Side-chain substitutions in a minibinder against a Nitrospirota Fe-S cluster protector protein

The starting design is a 76-residue minibinder that rests two helices against the Fe-S cluster protector protein from Nitrospirota. All structures and binding outcomes described here come from computation, not experiment.

Target sequence: MNARSTHMPQDVQRIARQGGTFMSEIHCLKCEQPTEEITEPIFMGKLEKEIKNNVCQACWDEWNKPGGVKTMVINEYHLNLGDENGRATLKKQMRAFFKLPDADVEFKDYRT

Starting binder sequence: QSEEERIEIIALKALIEKLREEIKAIASSMKLLFKSFKSGKISKFDFIFFMLDFMEEMKETKKELKEVKKALRALQ

Backbone model:
Amino acid sequence: MNARSTHMPQDVQRIARQGGTFMSEIHCLKCEQPTEEITEPIFMGKLEKEIKNNVCQACWDEWNKPGGVKTMVINEYHLNLGDENGRATLKKQMRAFFKLPDADVEFKDYRT
Amino acid sequence: QSEEERIEIIALKALIEKLREEIKAIASSMKLLFKSFKSGKISKFDFIFFMLDFMEEMKETKKELKEVKKALRALQ
């Protein structure tokens, strides 16, 4: 096997690392690394720009996926999301989880 | 007449346009949310959560717009 004869391993790794950080990468405050930005609508209203500027796709998926961090927060705090106060509480926890500025609460990970 | 009043009128008019653009953005987001729900891309639970939030943002933004328009009329 002669990997050196084709330019392949090093050039492919550099392209893959650039592709892994993508041209649309952002500095994610949660994972503290340059990572892929969020590429879909997230329906967070006035918060959407702040989230997309500071949170990568993977960290958003961890929050939003079925049974993810959002679900854990709703269950542990018994949030009623039909109520404005319940939605506000969820957003405070989200801000803390993503390490966004001006978080008023400490995020506690009850999954462990 | 006064320079202070002229500056305030310009600022209020700019704020009105900003609030109108926010209302349009919220409405566009609600349309996209509805399309995404109909496509099966989001759960009924998430749809209701996001829609209630957009409805509250719309109500607050329209209230602010009404207040700013009132302030502008008082100067004209």

The binder's Leu32 and Leu33, on helix 1, and Phe50 and Phe54, on helix 2, surround Phe43 in a target loop. Helix 2 also lays Phe45 and Phe49 against target Leu81 and pairs acidic side chains with target Lys70, Arg87 and Lys91. Below, substituted residues belong to the binder and their contact partners to the target. Each candidate is compared with the baseline, the best design so far.

1. D53H and E57W replace two helix 2 acids: Asp53 forms salt bridges with Arg87 and Lys91, while Glu57 lies against Gly45 and Lys46, hydrogen-bonding to the latter's backbone. When introduced together, they greatly impair predicted binding. No reliable pose emerges, perhaps because bulky rings displace charges suited to this basic surface.

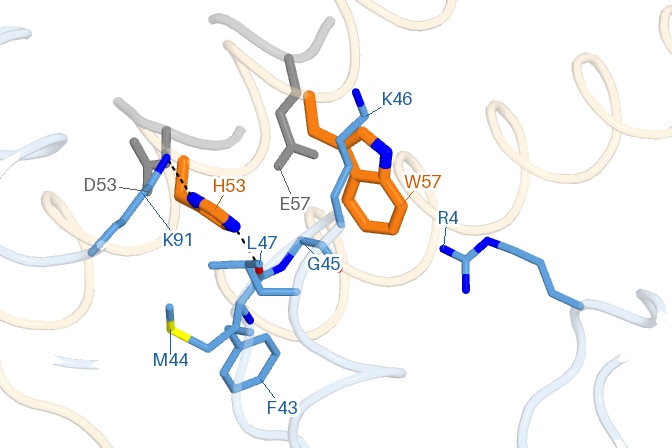
D53H and E57W near target Lys46 and Lys91, with old side chains gray, new ones orange and target residues blue. Only one of the repeated predictions is pictured each time, with dashes for its possible hydrogen bonds; the text follows the consensus of the predictions, so the two can differ.

2. E57D alone shortens the acid beside Gly45 and Lys46. As far as predicted binding goes, it is neutral. Asp57 retains only the packing on Lys46, suggesting that the backbone hydrogen bond is dispensable here.

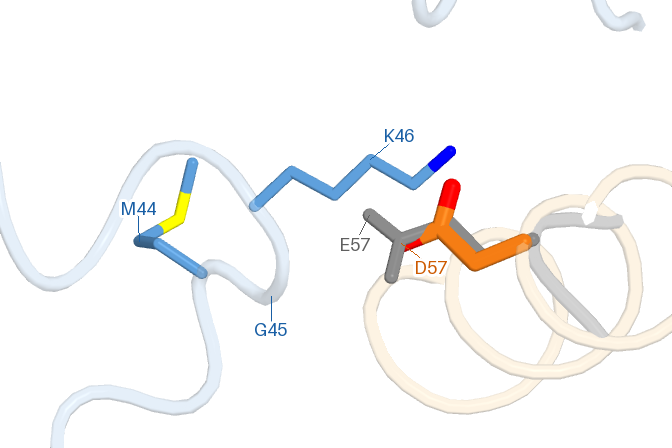
E57D beside target Met44, Gly45 and Lys46.

3. F49D, L52T and F54W alter helix 2 residues that contact, respectively, Leu81, Arg87 and Leu90; Gly82 and Arg87; and Phe43. By the model's reckoning, this candidate binds far more weakly, and its placement is uncertain. Burying a carboxylate among leucines is plausibly costly, although no substitution is isolated.

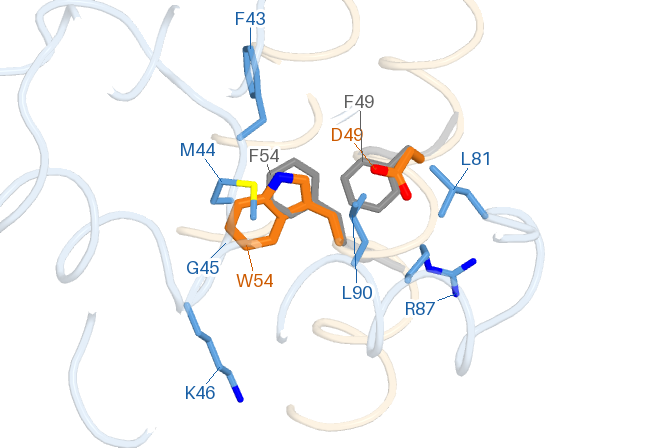
F49D and F54W, laid onto the earlier pose, near target Phe43, Leu81, Arg87 and Leu90.

4. F54I replaces a ring touching Phe43, and E57D again shortens the acid at Lys46. The pair weakens predicted affinity. Asp57 still meets Lys46, but Ile54 has no stable partner. Since E57D alone is neutral, the isoleucine is probably responsible.

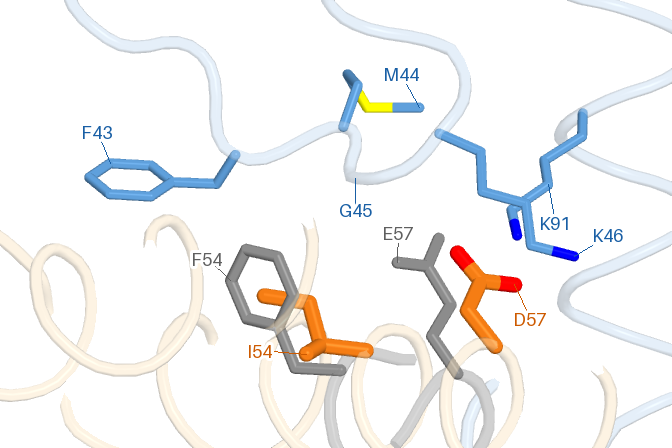
F54I and E57D near target Phe43 and Lys46.

5. S29A changes a helix 1 serine grazing Phe43, L52F enlarges the leucine against Gly82 and Arg87, and E57A truncates the acid at Lys46. Together they make the binder bind far worse in the model, with no dependable pose. Crowding at Gly82 and the lost charge are both possible causes.

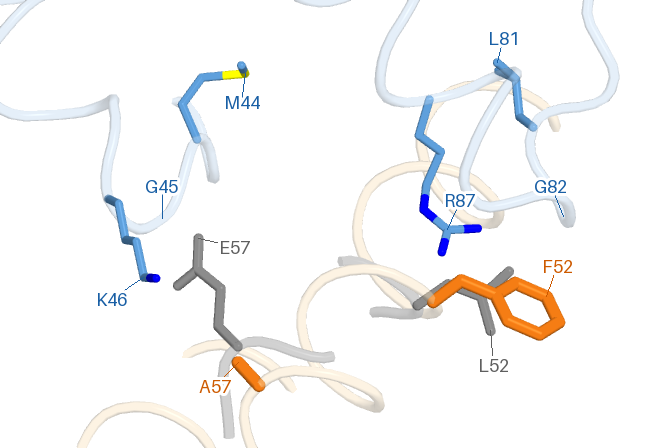
L52F and E57A near target Lys46, Gly82 and Arg87.

6. L32Y replaces a leucine on Pro41 and Phe43, and F54N another partner of Phe43. With both, computed binding comes out weaker. Tyr32 keeps only Pro41, Asn54 hydrogen-bonds to the Phe43 backbone, and binder Asp53 loses Arg87. New helix 1 contacts apparently cannot offset the lost nonpolar cover. The starting design remains the baseline.

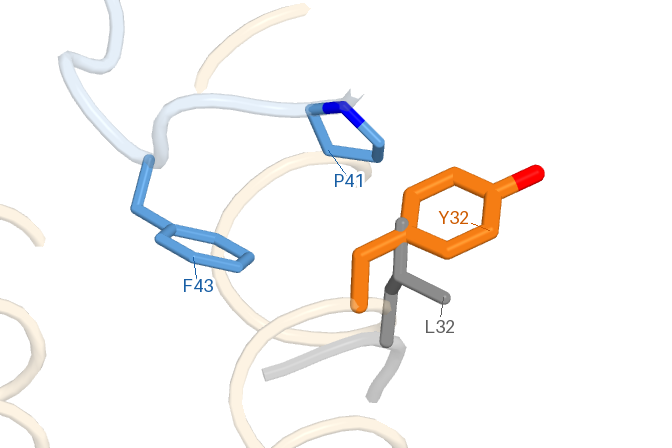
L32Y beside target Pro41 and Phe43.

7. F50H exchanges a helix 2 ring on Phe43 for imidazole. Introduced into this binder, it improves predicted binding. His50 preserves the packing and adds a hydrogen bond to the Phe43 backbone, while binder Ser36 also reaches Phe43. A polar ring probably suits a loop offering both an aromatic face and free backbone groups. This becomes the baseline.

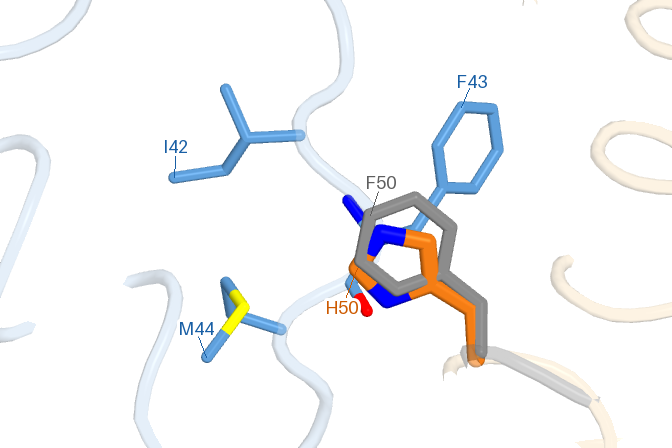
F50H beside target Ile42, Phe43 and Met44.

8. I26F (helix 1) and I48T (helix 2) change residues without steady contacts, while E60D shortens an acid that now pairs with Lys46 but lies near Glu84. For predicted binding, the combination is beneficial. Phe26 covers Gly45 and Lys46, whereas Thr48 and Asp60 make no lasting contact. Binder Glu57 gains a salt bridge to Lys91 as Asp53 loses Arg87. Added packing or reduced repulsion could explain the gain, and all three are carried forward.

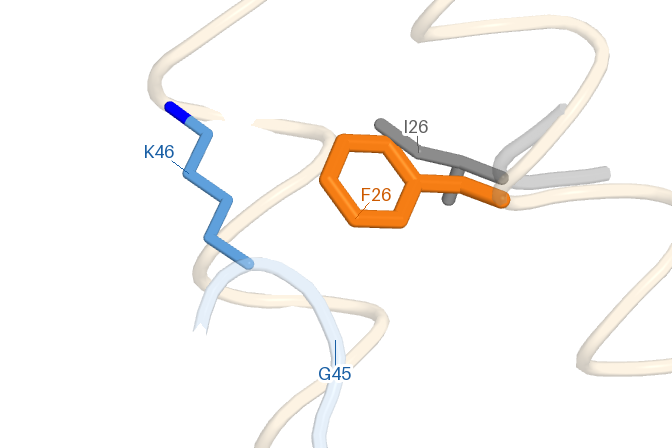
I26F beside target Gly45 and Lys46.

9. L33I moves the branch point of a leucine touching Phe43. The model rates this candidate a far weaker binder. Ile33 still meets Phe43, binder Leu32 loses Pro41, and Phe49 gains partners. These modest shifts do not explain so large a drop.

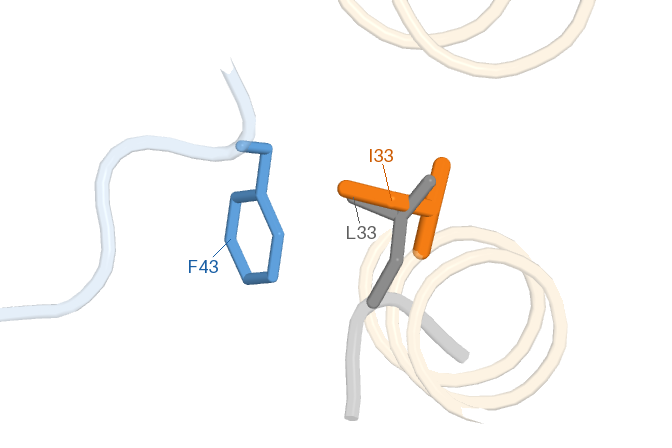
L33I beside target Phe43.

10. D53S removes the acid paired with Lys91, E56Q neutralizes one paired with Arg87 but close to Glu84, and A71E changes a noncontacting helix 2 position. Predicted affinity stays essentially as it is. Ser53 hydrogen-bonds to Lys91, Gln56 rests on Glu84, and Glu71 touches nothing. Relieved repulsion and a new salt bridge from binder Glu22 to Lys46 may balance the lost ion pairs. The baseline stands.

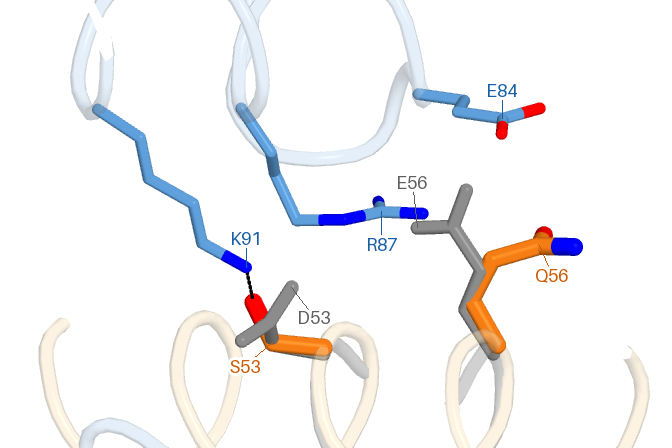
D53S and E56Q near target Glu84, Arg87 and Lys91.

11. L32D puts charge where leucine meets Pro41 and Phe43, and F45I shrinks the helix 2 residue on Ile74 and Leu81. The candidate is expected to bind no differently, and is not retained. Both new residues only brush the target, while binder Phe49 gains Met44 and Lys91, which may compensate.

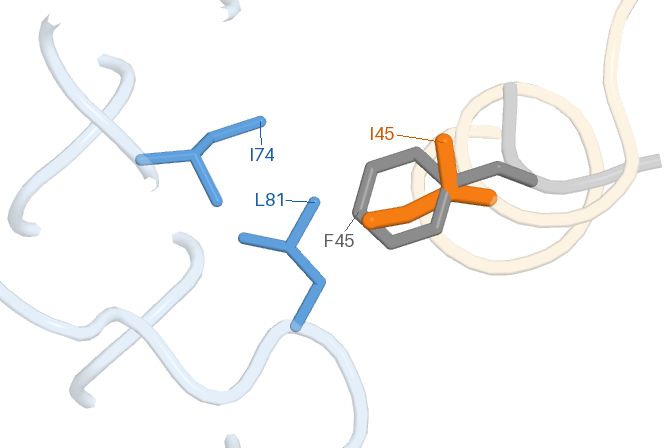
F45I beside target Ile74 and Leu81.

12. L33I returns at Phe43, with F54W at a ring now touching Phe43 and Gly45, and E56H at the acid between Glu84 and Arg87. With these, modelled binding comes out far weaker. Ile33 keeps its contact, Trp54 has none, and His56 hydrogen-bonds to Glu84 but loses Arg87. L33I alone could account for the decline.

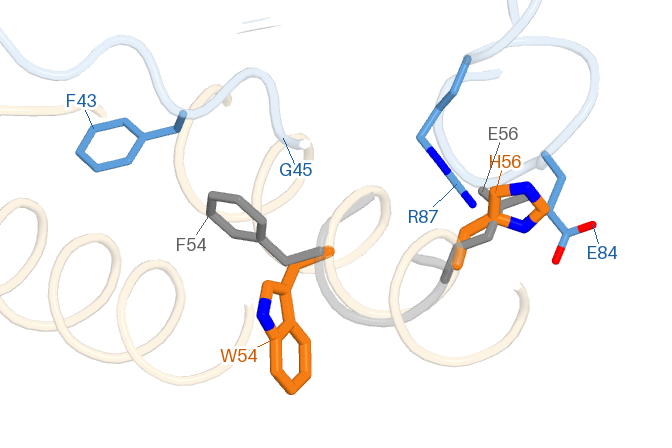
F54W and E56H near target Phe43, Gly45, Glu84 and Arg87.

13. L33V shortens the leucine on Phe43, and E57D the acid now reaching both Lys46 and Lys91. Introduced together, they impair predicted binding. Val33 still touches Phe43, but binder Leu32 again loses Pro41, and Asp57 keeps only Lys46. Valine may fit poorly, although E57D now also costs a salt bridge.

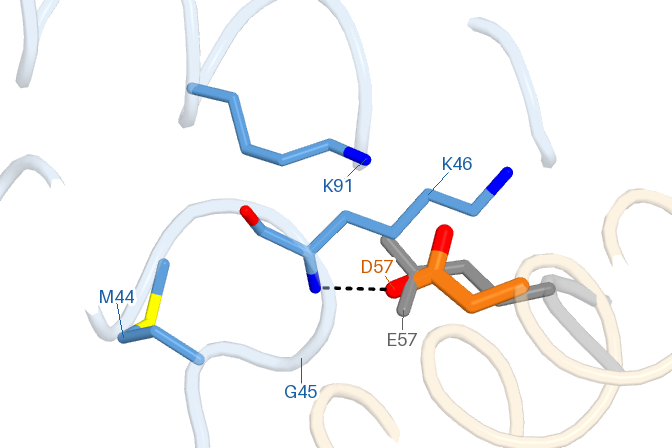
E57D near target Lys46 and Lys91.

14. F54A removes the ring on Phe43 and Gly45, while E57K reverses the charge facing Lys46 and Lys91. For computed binding, the pair is severely detrimental. No credible pose is found; repulsion among lysines and a gap beside Phe43 are likely contributors.

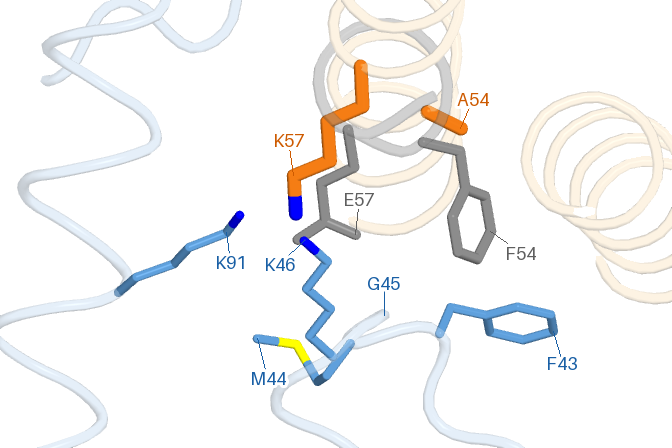
F54A and E57K near target Phe43, Lys46 and Lys91.

15. F45Q replaces the ring on Ile74 and Leu81, and F54M the ring on Phe43 and Gly45. By the model's reckoning, this is a stronger binder. Gln45 keeps both partners and Met54 keeps Phe43, while binder Phe49 gains Met44 and Lys91. Flexible, unbranched side chains may let helix 2 settle better, though neither can be credited separately. Both enter the baseline.

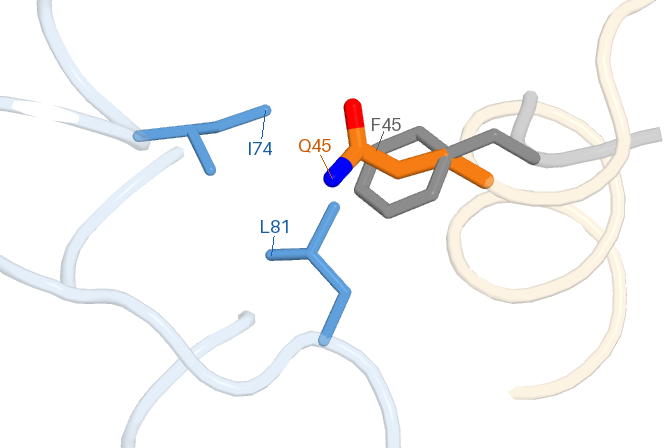
F45Q beside target Ile74 and Leu81.

16. F26L and L33H change the helix 1 residues on Lys46 and Phe43, respectively. Together they lower predicted affinity. Leu26 only skims Gly45, and although His33 meets Phe43, the binder's loop residue Ile42 no longer does. Binder Glu57 also loses Lys91. Thinner cover of the target loop may be the cause.

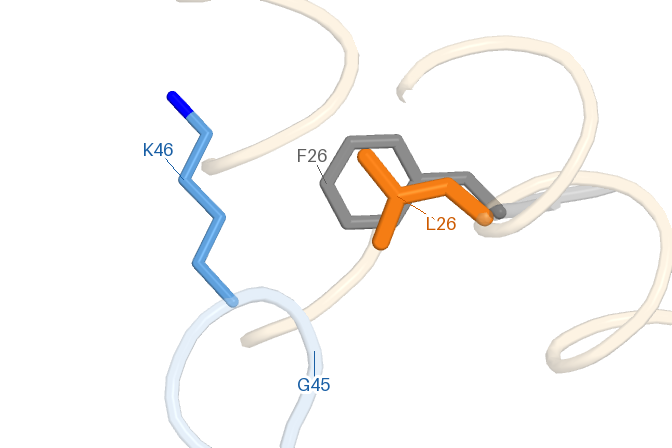
F26L beside target Gly45 and Lys46.

17. M54L substitutes a branched side chain for the methionine on Phe43. The binder is predicted to bind about as well as before. Leu54 lightly touches Phe43 and Gly45, and binder Thr61 loses its hydrogen bond to Lys46, suggesting that neither weakened contact is critical. Met54 stays.

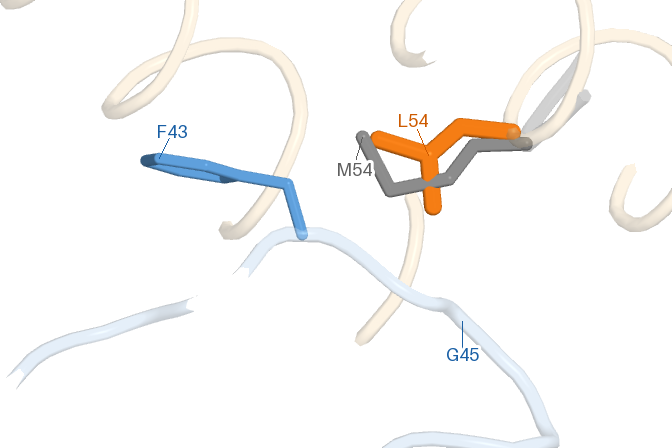
M54L beside target Phe43 and Gly45.

The best design is candidate 15, carrying I26F, F45Q, I48T, F50H, F54M and E60D. Its interface is modelled with confidence, and its predicted binding is far better than that of the starting design.

Final binder sequence: QSEEERIEIIALKALIEKLREEIKAFASSMKLLFKSFKSGKISKQDFTFHMLDMMEEMKDTKKELKEVKKALRALQ

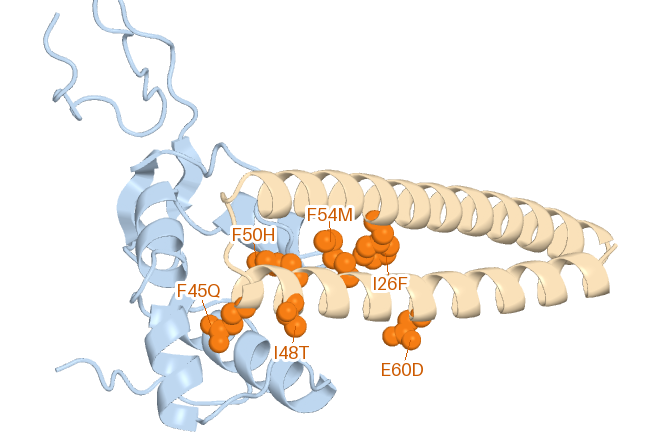
The final complex, with the target pale blue, the binder pale orange and side chains that differ from the start as orange spheres.

The predictions favor a binder that encloses target Phe43 and engages the surrounding loop. Histidine at binder position 50, supplying both packing and a backbone hydrogen bond, is the only individually demonstrated gain. Leucine is preferred at 33, where every replacement appears in a weaker candidate. Position 54 accommodates methionine or leucine, and the best design places phenylalanine at 26 against target Lys46. Positions 32 and 45 seem more permissive.

Along helix 2, the predictions favor retaining Phe49 and Leu52 against the target surface around Leu81 and Arg87, and an acid at 57 facing target Lys46 and Lys91, though the evidence comes largely from combined substitutions. The acids at 53 and 56 can give way together to neutral polar residues, while the Asp46 salt bridge to target Lys70 is untested. The choices to avoid are β-branched residues at 33 or 54 and, more tentatively, tryptophan or alanine at 54, charge at 49, and positive charge or bulk at 57.